Target, a carrier domain-containing protein from Actinomycetes: MGMSITDRIILVLTELNVPTATVAPDTTFEAMEIDSLLLEELALRLQKSFGIAIEPGELVPEQTVAEAAAVLAAKGVTVA

Starting nanobody, numbered sequentially along its chain: EVQLVESGGGLVQPGGSLRLSCAASGFTFDPLSIIGWVRRAPGKGEELVARLIPINGFTSYADSVKGRFTISADISKNTAYLQMNSLRVEDTAVYYCARRNVLRPSRIDDFDYWGQGTLVTVSS

Backbone model:
Amino acid sequence: MGMSITDRIILVLTELNVPTATVAPDTTFEAMEIDSLLLEELALRLQKSFGIAIEPGELVPEQTVAEAAAVLAAKGVTVA
Amino acid sequence: EVQLVESGGGLVQPGGSLRLSCAASGFTFDPLSIIGWVRRAPGKGEELVARLIPINGFTSYADSVKGRFTISADISKNTAYLQMNSLRVEDTAVYYCARRNVLRPSRIDDFDYWGQGTLVTVSS
């Protein structure tokens, strides 16, 4: 239970076959070459994993992983 | 009505330290803020030197200042800070505090609220 929200996002990206070996919290999704379709799939998986709603436009390619984690925290996601 | 007001600039010798403050009014540095410090040196463009996301404590820094500058915030005082250590002549610039909302994504340097700037001069 020591995995951060950032780590959980990177794990889901790995499950979606995104190369994550060089991904850091300040890496943007567009730097990972993630398009809007893959980002929507990431959002769906995060909704299911955390039991939250993610509205269209809340995750965008310009965000870093750390910014996406902040969005989830704002929606009440905690790690325990 | 939203204001960011920087303070703490001044003249300092190389190797010295300064602490910049940024007080917000008309809004709060709440957990959804992304806070940045941007500097503009004479004849140069803007450089984002530090960024903080208060809700998760994430920080990032420009390579030019890593290990020397620290961004922080005191939410109860609605104030952000930039601690600048081991200052160099090339750190001479006007330093601006800036903010955007994490839920209104935009490019990293595209903040929606800016302060008036505070001058830092590093000179022997």

All structures and binding outcomes here are computed predictions, and none has been measured.

## Trial 1: Positions 58 and 106

Q: The binder's Phe58 rests against target Asp26 and Ala66, while its Ser106 grazes target Glu62. Is predicted binding enhanced by F58P/S106K?

A: No, it is diminished, and the parent, the best design so far, stays. The variant cannot be placed reliably on the target. Proline may remove useful packing or distort CDR2, but neither swap is tested alone.

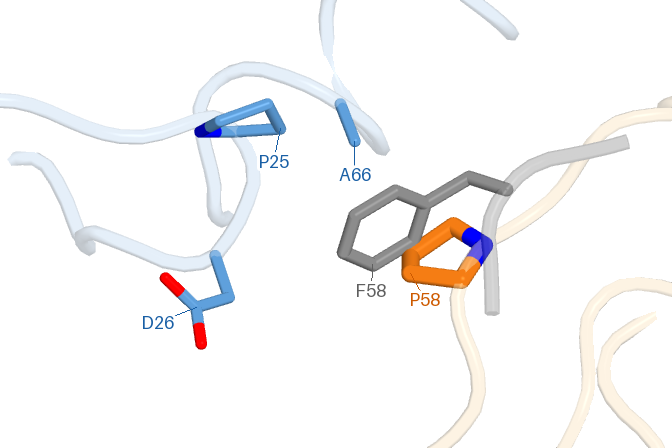
F58P near target Pro25, Asp26 and Ala66, with the old side chain gray, the new one orange and target residues blue. Each close-up shows one of several predicted models, with close polar atoms joined by dashes; some don't hold up in repeat predictions, and the text doesn't count them.

## Trial 2: Positions 55 and 107

Q: Binder Ile55 lies against target Ala70, Ala73 and Ala74, while binder Arg107 has no consistent partner. Does I55W/R107E tend to improve or spoil binding?

A: It is predicted to spoil it, and no convincing complex emerges. Tryptophan may be too bulky against this target helix, though the charge reversal could also contribute.

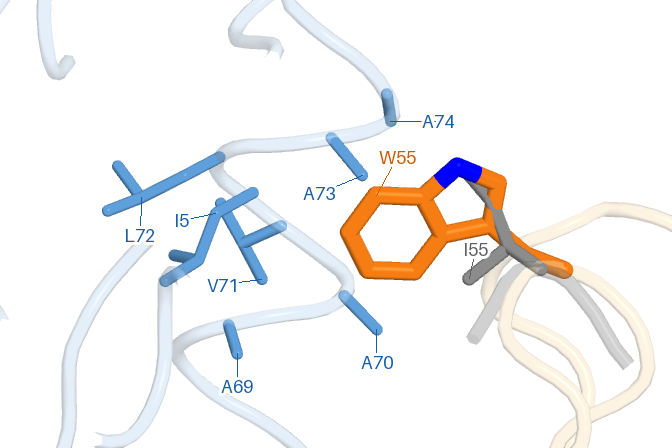
I55W laid onto the parent's pose, near target Ile5 and Ala69 through Ala74.

## Trial 3: Positions 32 and 107

Q: Binder Leu32, in CDR1, touches target Ala74, and binder Arg107 still lacks a regular contact. Does L32V/R107P render the binder less effective?

A: No, it is predicted to be about equally effective, so the parent stays. Val32 only brushes target Ala74, and Pro107 finds no lasting partner. A smaller hydrophobic side chain may suffice at position 32.

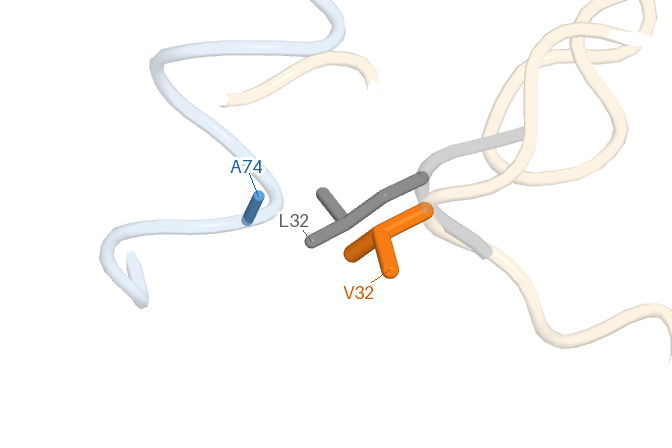
L32V beside target Ala74.

## Trial 4: Positions 32 and 58

Q: Binder Leu32 meets target Ala74, and binder Phe58 meets target Asp26 and Ala66. Is binding enhanced by L32W/F58W?

A: No, predicted binding is diminished, and the binder's placement becomes uncertain. Either large indole ring could crowd the interface, but their effects cannot be separated.

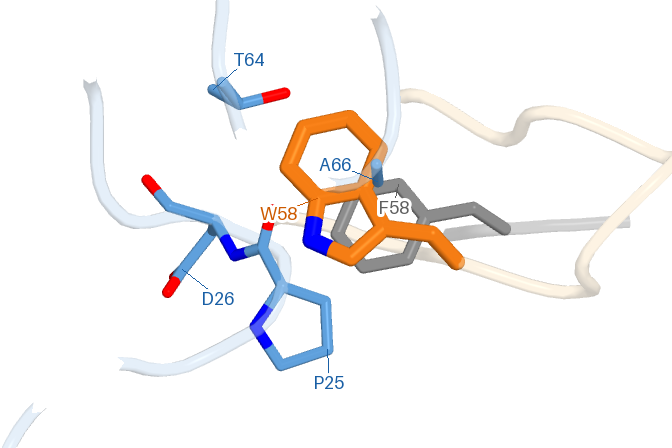
F58W near target Pro25, Asp26, Thr64 and Ala66.

## Trial 5: Positions 56 and 106

Q: Binder Asn56, in CDR2, hydrogen-bonds to the backbone of target Ala66, and binder Ser106, in CDR3, skims target Glu62. Does N56L/S106G improve or spoil binding?

A: It improves predicted binding, and both swaps enter the parent. Leu56 packs against target Ala66, Ala69 and Ala70, while Gly106 lightly touches target Glu62 and Glu67. Target Asp26 gains a salt bridge to binder Arg51 and a hydrogen bond to binder Ser60, while binder Ile53 leaves target Glu67. Leucine plausibly suits the alanines' methyl groups better than a polar amide does, although glycine may share the credit.

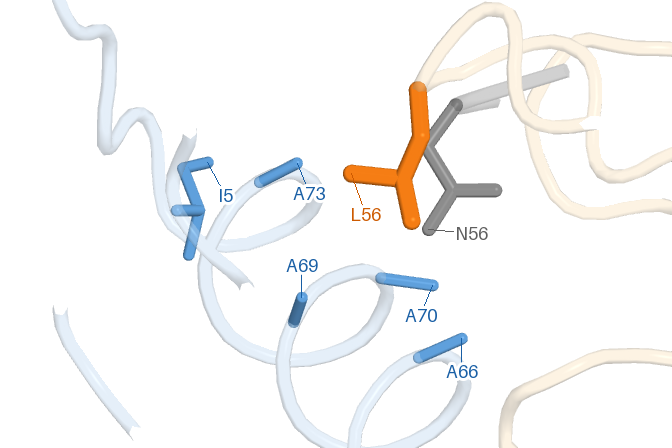
N56L near target Ile5, Ala66, Ala69, Ala70 and Ala73.

## Trial 6: Positions 55 and 100

Q: Binder Ile55 covers target Ala70, Ala73 and Ala74, and binder Arg100 forms a salt bridge with target Glu67. Does I55L/R100W make the binder less effective?

A: Yes, far less effective in the prediction, with no dependable bound structure. Losing the charge pair is a likely cause, but leucine's different branching may also matter.

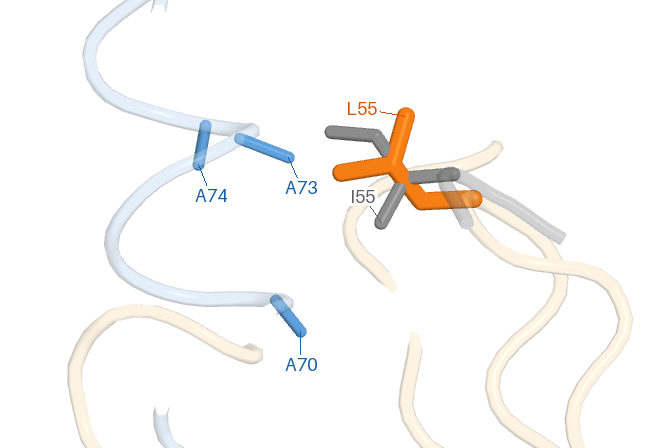
I55L beside target Ala70, Ala73 and Ala74.

## Trial 7: Position 32

Q: Binder Leu32 leans on target Ala74. Is binding enhanced by L32G?

A: No, modelled binding is diminished. Gly32 keeps no stable contact, although binder Leu103 now reaches target Val71. Since valine is tolerated in trial 3, this position seems to need at least some hydrophobic bulk.

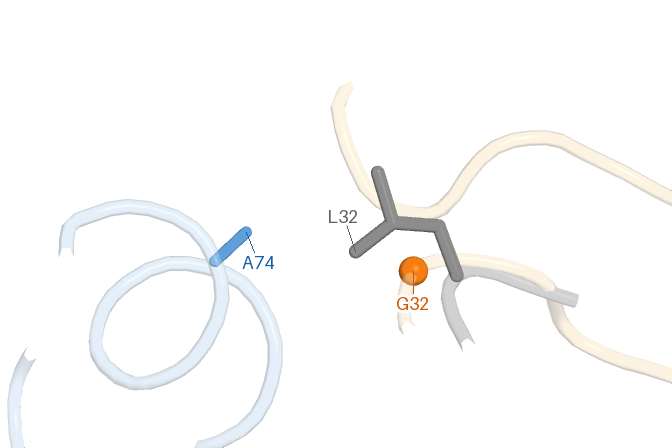
L32G beside target Ala74.

## Trial 8: Position 56

Q: Binder Leu56 sits against target Ala66, Ala69 and Ala70. Does L56V tend to improve or spoil predicted binding?

A: It seems to do neither, and leucine stays. Val56 retains target Ala69 and Ala70, and binder Ile53 regains target Glu67. The shorter nonpolar side chain apparently covers enough of the patch.

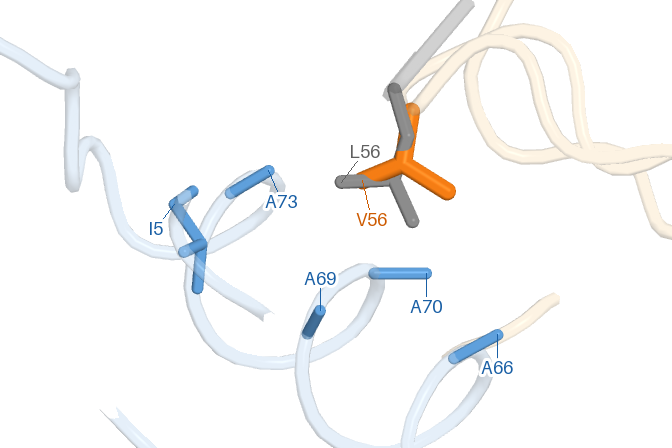
L56V near target Ile5, Ala66, Ala69, Ala70 and Ala73.

## Trial 9: Position 55

Q: Binder Ile55 contacts target Ala70, Ala73 and Ala74. Does I55E render the binder less effective?

A: Yes, it is expected to be far less effective, and no trustworthy arrangement is found. Alanines offer a carboxylate no charge partner, so burying it here is probably costly.

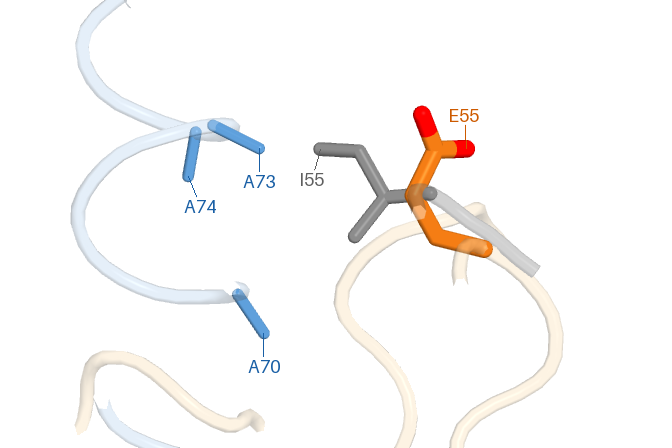
I55E beside target Ala70, Ala73 and Ala74.

## Trial 10: Position 56

Q: Binder Leu56 covers target Ala66, Ala69 and Ala70. Is binding enhanced by L56K?

A: No, computed binding is greatly diminished, and the complex is no longer well defined. With leucine and valine both accepted, the likely problem is lysine's charge on a nonpolar surface.

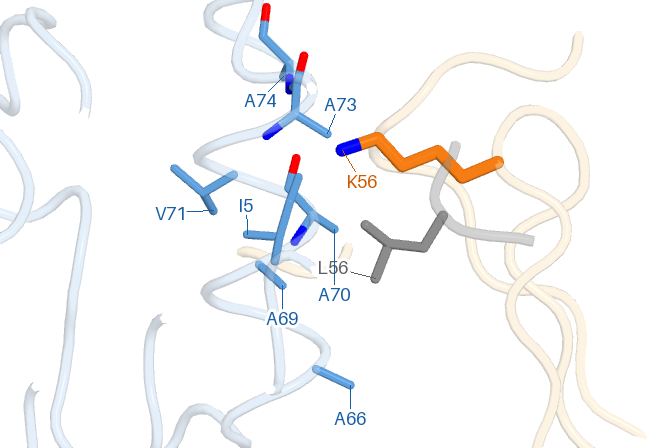
L56K laid onto the parent's pose, near target residues including Ala66, Ala69 and Ala70.

## Trial 11: Positions 102 and 107

Q: In the binder's CDR3, Val102 touches target Ala70, and Arg107 now forms a salt bridge with target Glu30. Does V102I/R107Y improve or spoil binding?

A: It spoils predicted binding. Ile102 still touches target Ala70, while Tyr107 lies against target Glu62. The lost salt bridge is the likelier cause, though the larger isoleucine cannot be excluded.

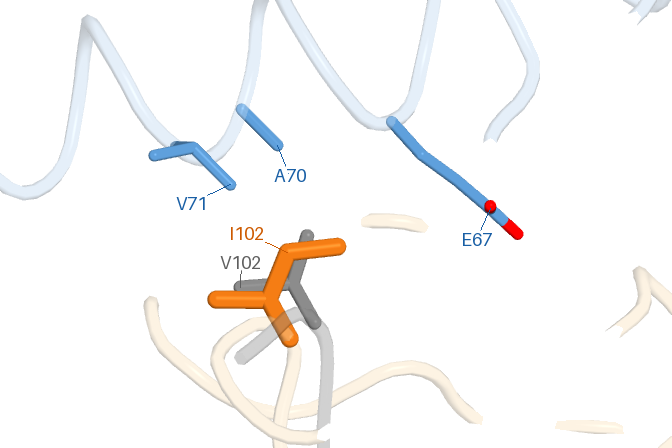
V102I near target Glu67, Ala70 and Val71.

## Trial 12: Positions 58 and 101

Q: Binder Phe58 rests on target Pro25, Asp26 and Ala66, while binder Asn101 has no persistent contact. Does F58Y/N101S make the binder less effective?

A: No, it is predicted to be more effective and becomes the parent. Tyr58 keeps the ring's contacts and adds a hydrogen bond to target Asp26, while Ser101 remains unengaged. That bond may explain the gain, but the swaps are only tested together.

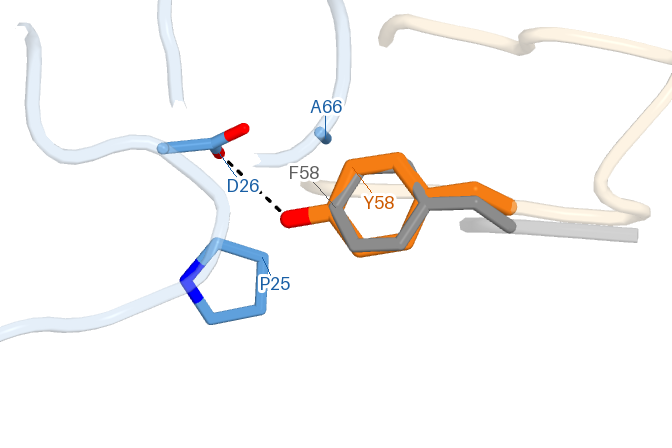
F58Y near target Pro25, Asp26 and Ala66.

## Trial 13: Position 108

Q: Binder Ile108 meets target Asp26 and Thr64. Is binding enhanced by I108P?

A: Yes, modelled binding is enhanced, and the swap is kept. Pro108 settles against target Thr28 and Thr64, and binder Val102 regains a contact with target Val71. Proline restricts the backbone and may hold CDR3 in a shape that fits.

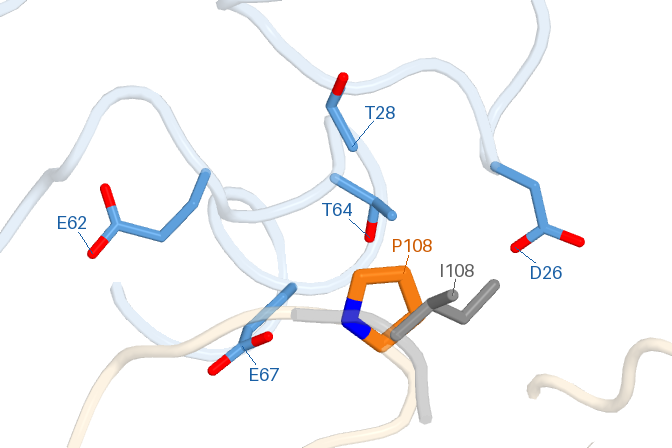
I108P near target Asp26, Thr28, Glu62, Thr64 and Glu67.

## Trial 14: Position 54

Q: Binder Pro54, in CDR2, makes no sustained contact with the target. Does P54V tend to improve or spoil binding?

A: It is predicted to improve it, and the swap joins the parent. Val54 makes no such contact either, and binder Arg51 and Ser60 lose their bonds to target Asp26. The contacts do not explain this gain.

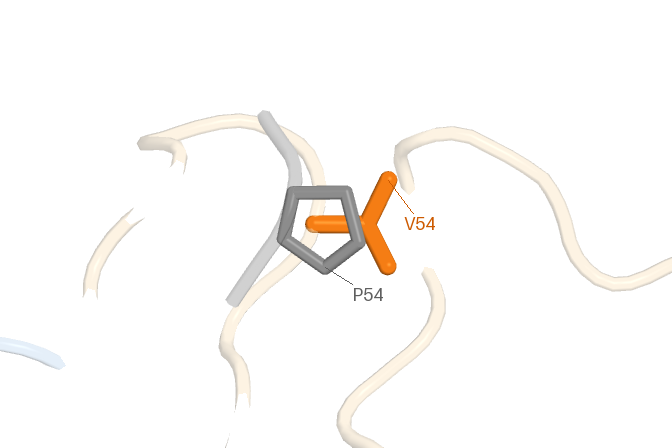
P54V, with no target residue close enough to draw.

## Trial 15: Position 108

Q: Binder Pro108 rests against target Thr28 and Thr64. Does P108G render the binder less effective?

A: Yes, predicted binding is far weaker. Gly108 merely grazes target Glu67. Binder Pro105 leaves target Glu58, and binder Gly106 loses its backbone hydrogen bond to target Glu67. Binder Arg51 and Ile53 recover target Asp26 and Glu67, respectively, without compensating. Glycine probably both removes packing and loosens the loop.

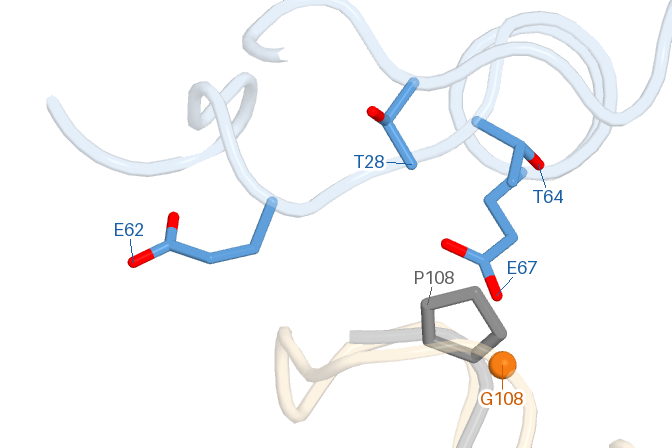
P108G near target Thr28, Glu62, Thr64 and Glu67.

## Trial 16: Position 57

Q: Binder Gly57, in CDR2, has no regular partner on the target. Is binding enhanced by G57S?

A: No, predicted binding is essentially unaltered, and the parent stays. Ser57 also finds no partner, suggesting that a small side chain fits here but adds little.

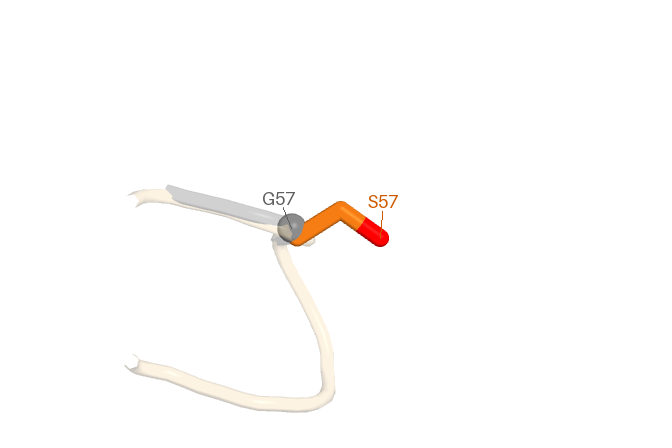
G57S, with no target residue close enough to draw.

## What the predictions favor

The best design is the variant from trial 14, carrying P54V/N56L/F58Y/N101S/S106G/I108P. It is predicted to bind far better than the start, with a confidently modelled interface.

Final sequence: EVQLVESGGGLVQPGGSLRLSCAASGFTFDPLSIIGWVRRAPGKGEELVARLIVILGYTSYADSVKGRFTISADISKNTAYLQMNSLRVEDTAVYYCARRSVLRPGRPDDFDYWGQGTLVTVSS

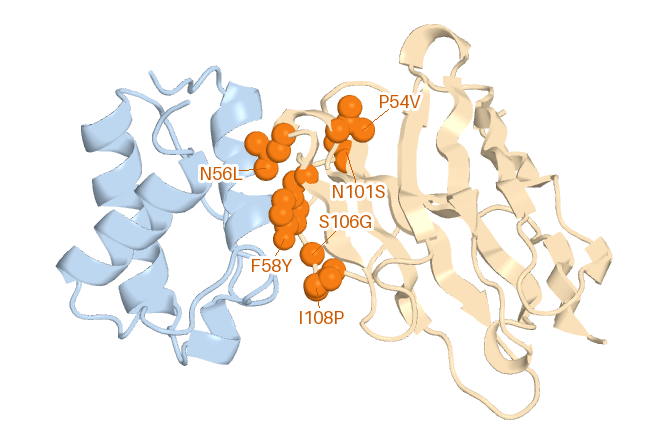
The final complex, with the target pale blue, the binder pale orange and side chains that differ from the start as orange spheres.

The predictions favor nonpolar cover for the target's alanine-rich helix. On the binder, that means isoleucine at 55, leucine or valine at 56 and probably at 32, and valine at 102.

Around that patch, they favor partners for the target's acidic residues. Binder Arg51, Arg100 and the Gly106 backbone engage target Glu67, binder Arg107 pairs with target Glu30, and binder Tyr58 hydrogen-bonds to target Asp26. Binder Pro108 is preferred against target Thr28 and Thr64, and binder Val54 helps for reasons that remain unclear.

The predictions argue most clearly against charge facing the alanines at binder positions 55 and 56, and against glycine at 108 or 32. Paired swaps also suggest avoiding tryptophan at 32, 55 or 58, proline at 58, and the removal of arginines that form salt bridges.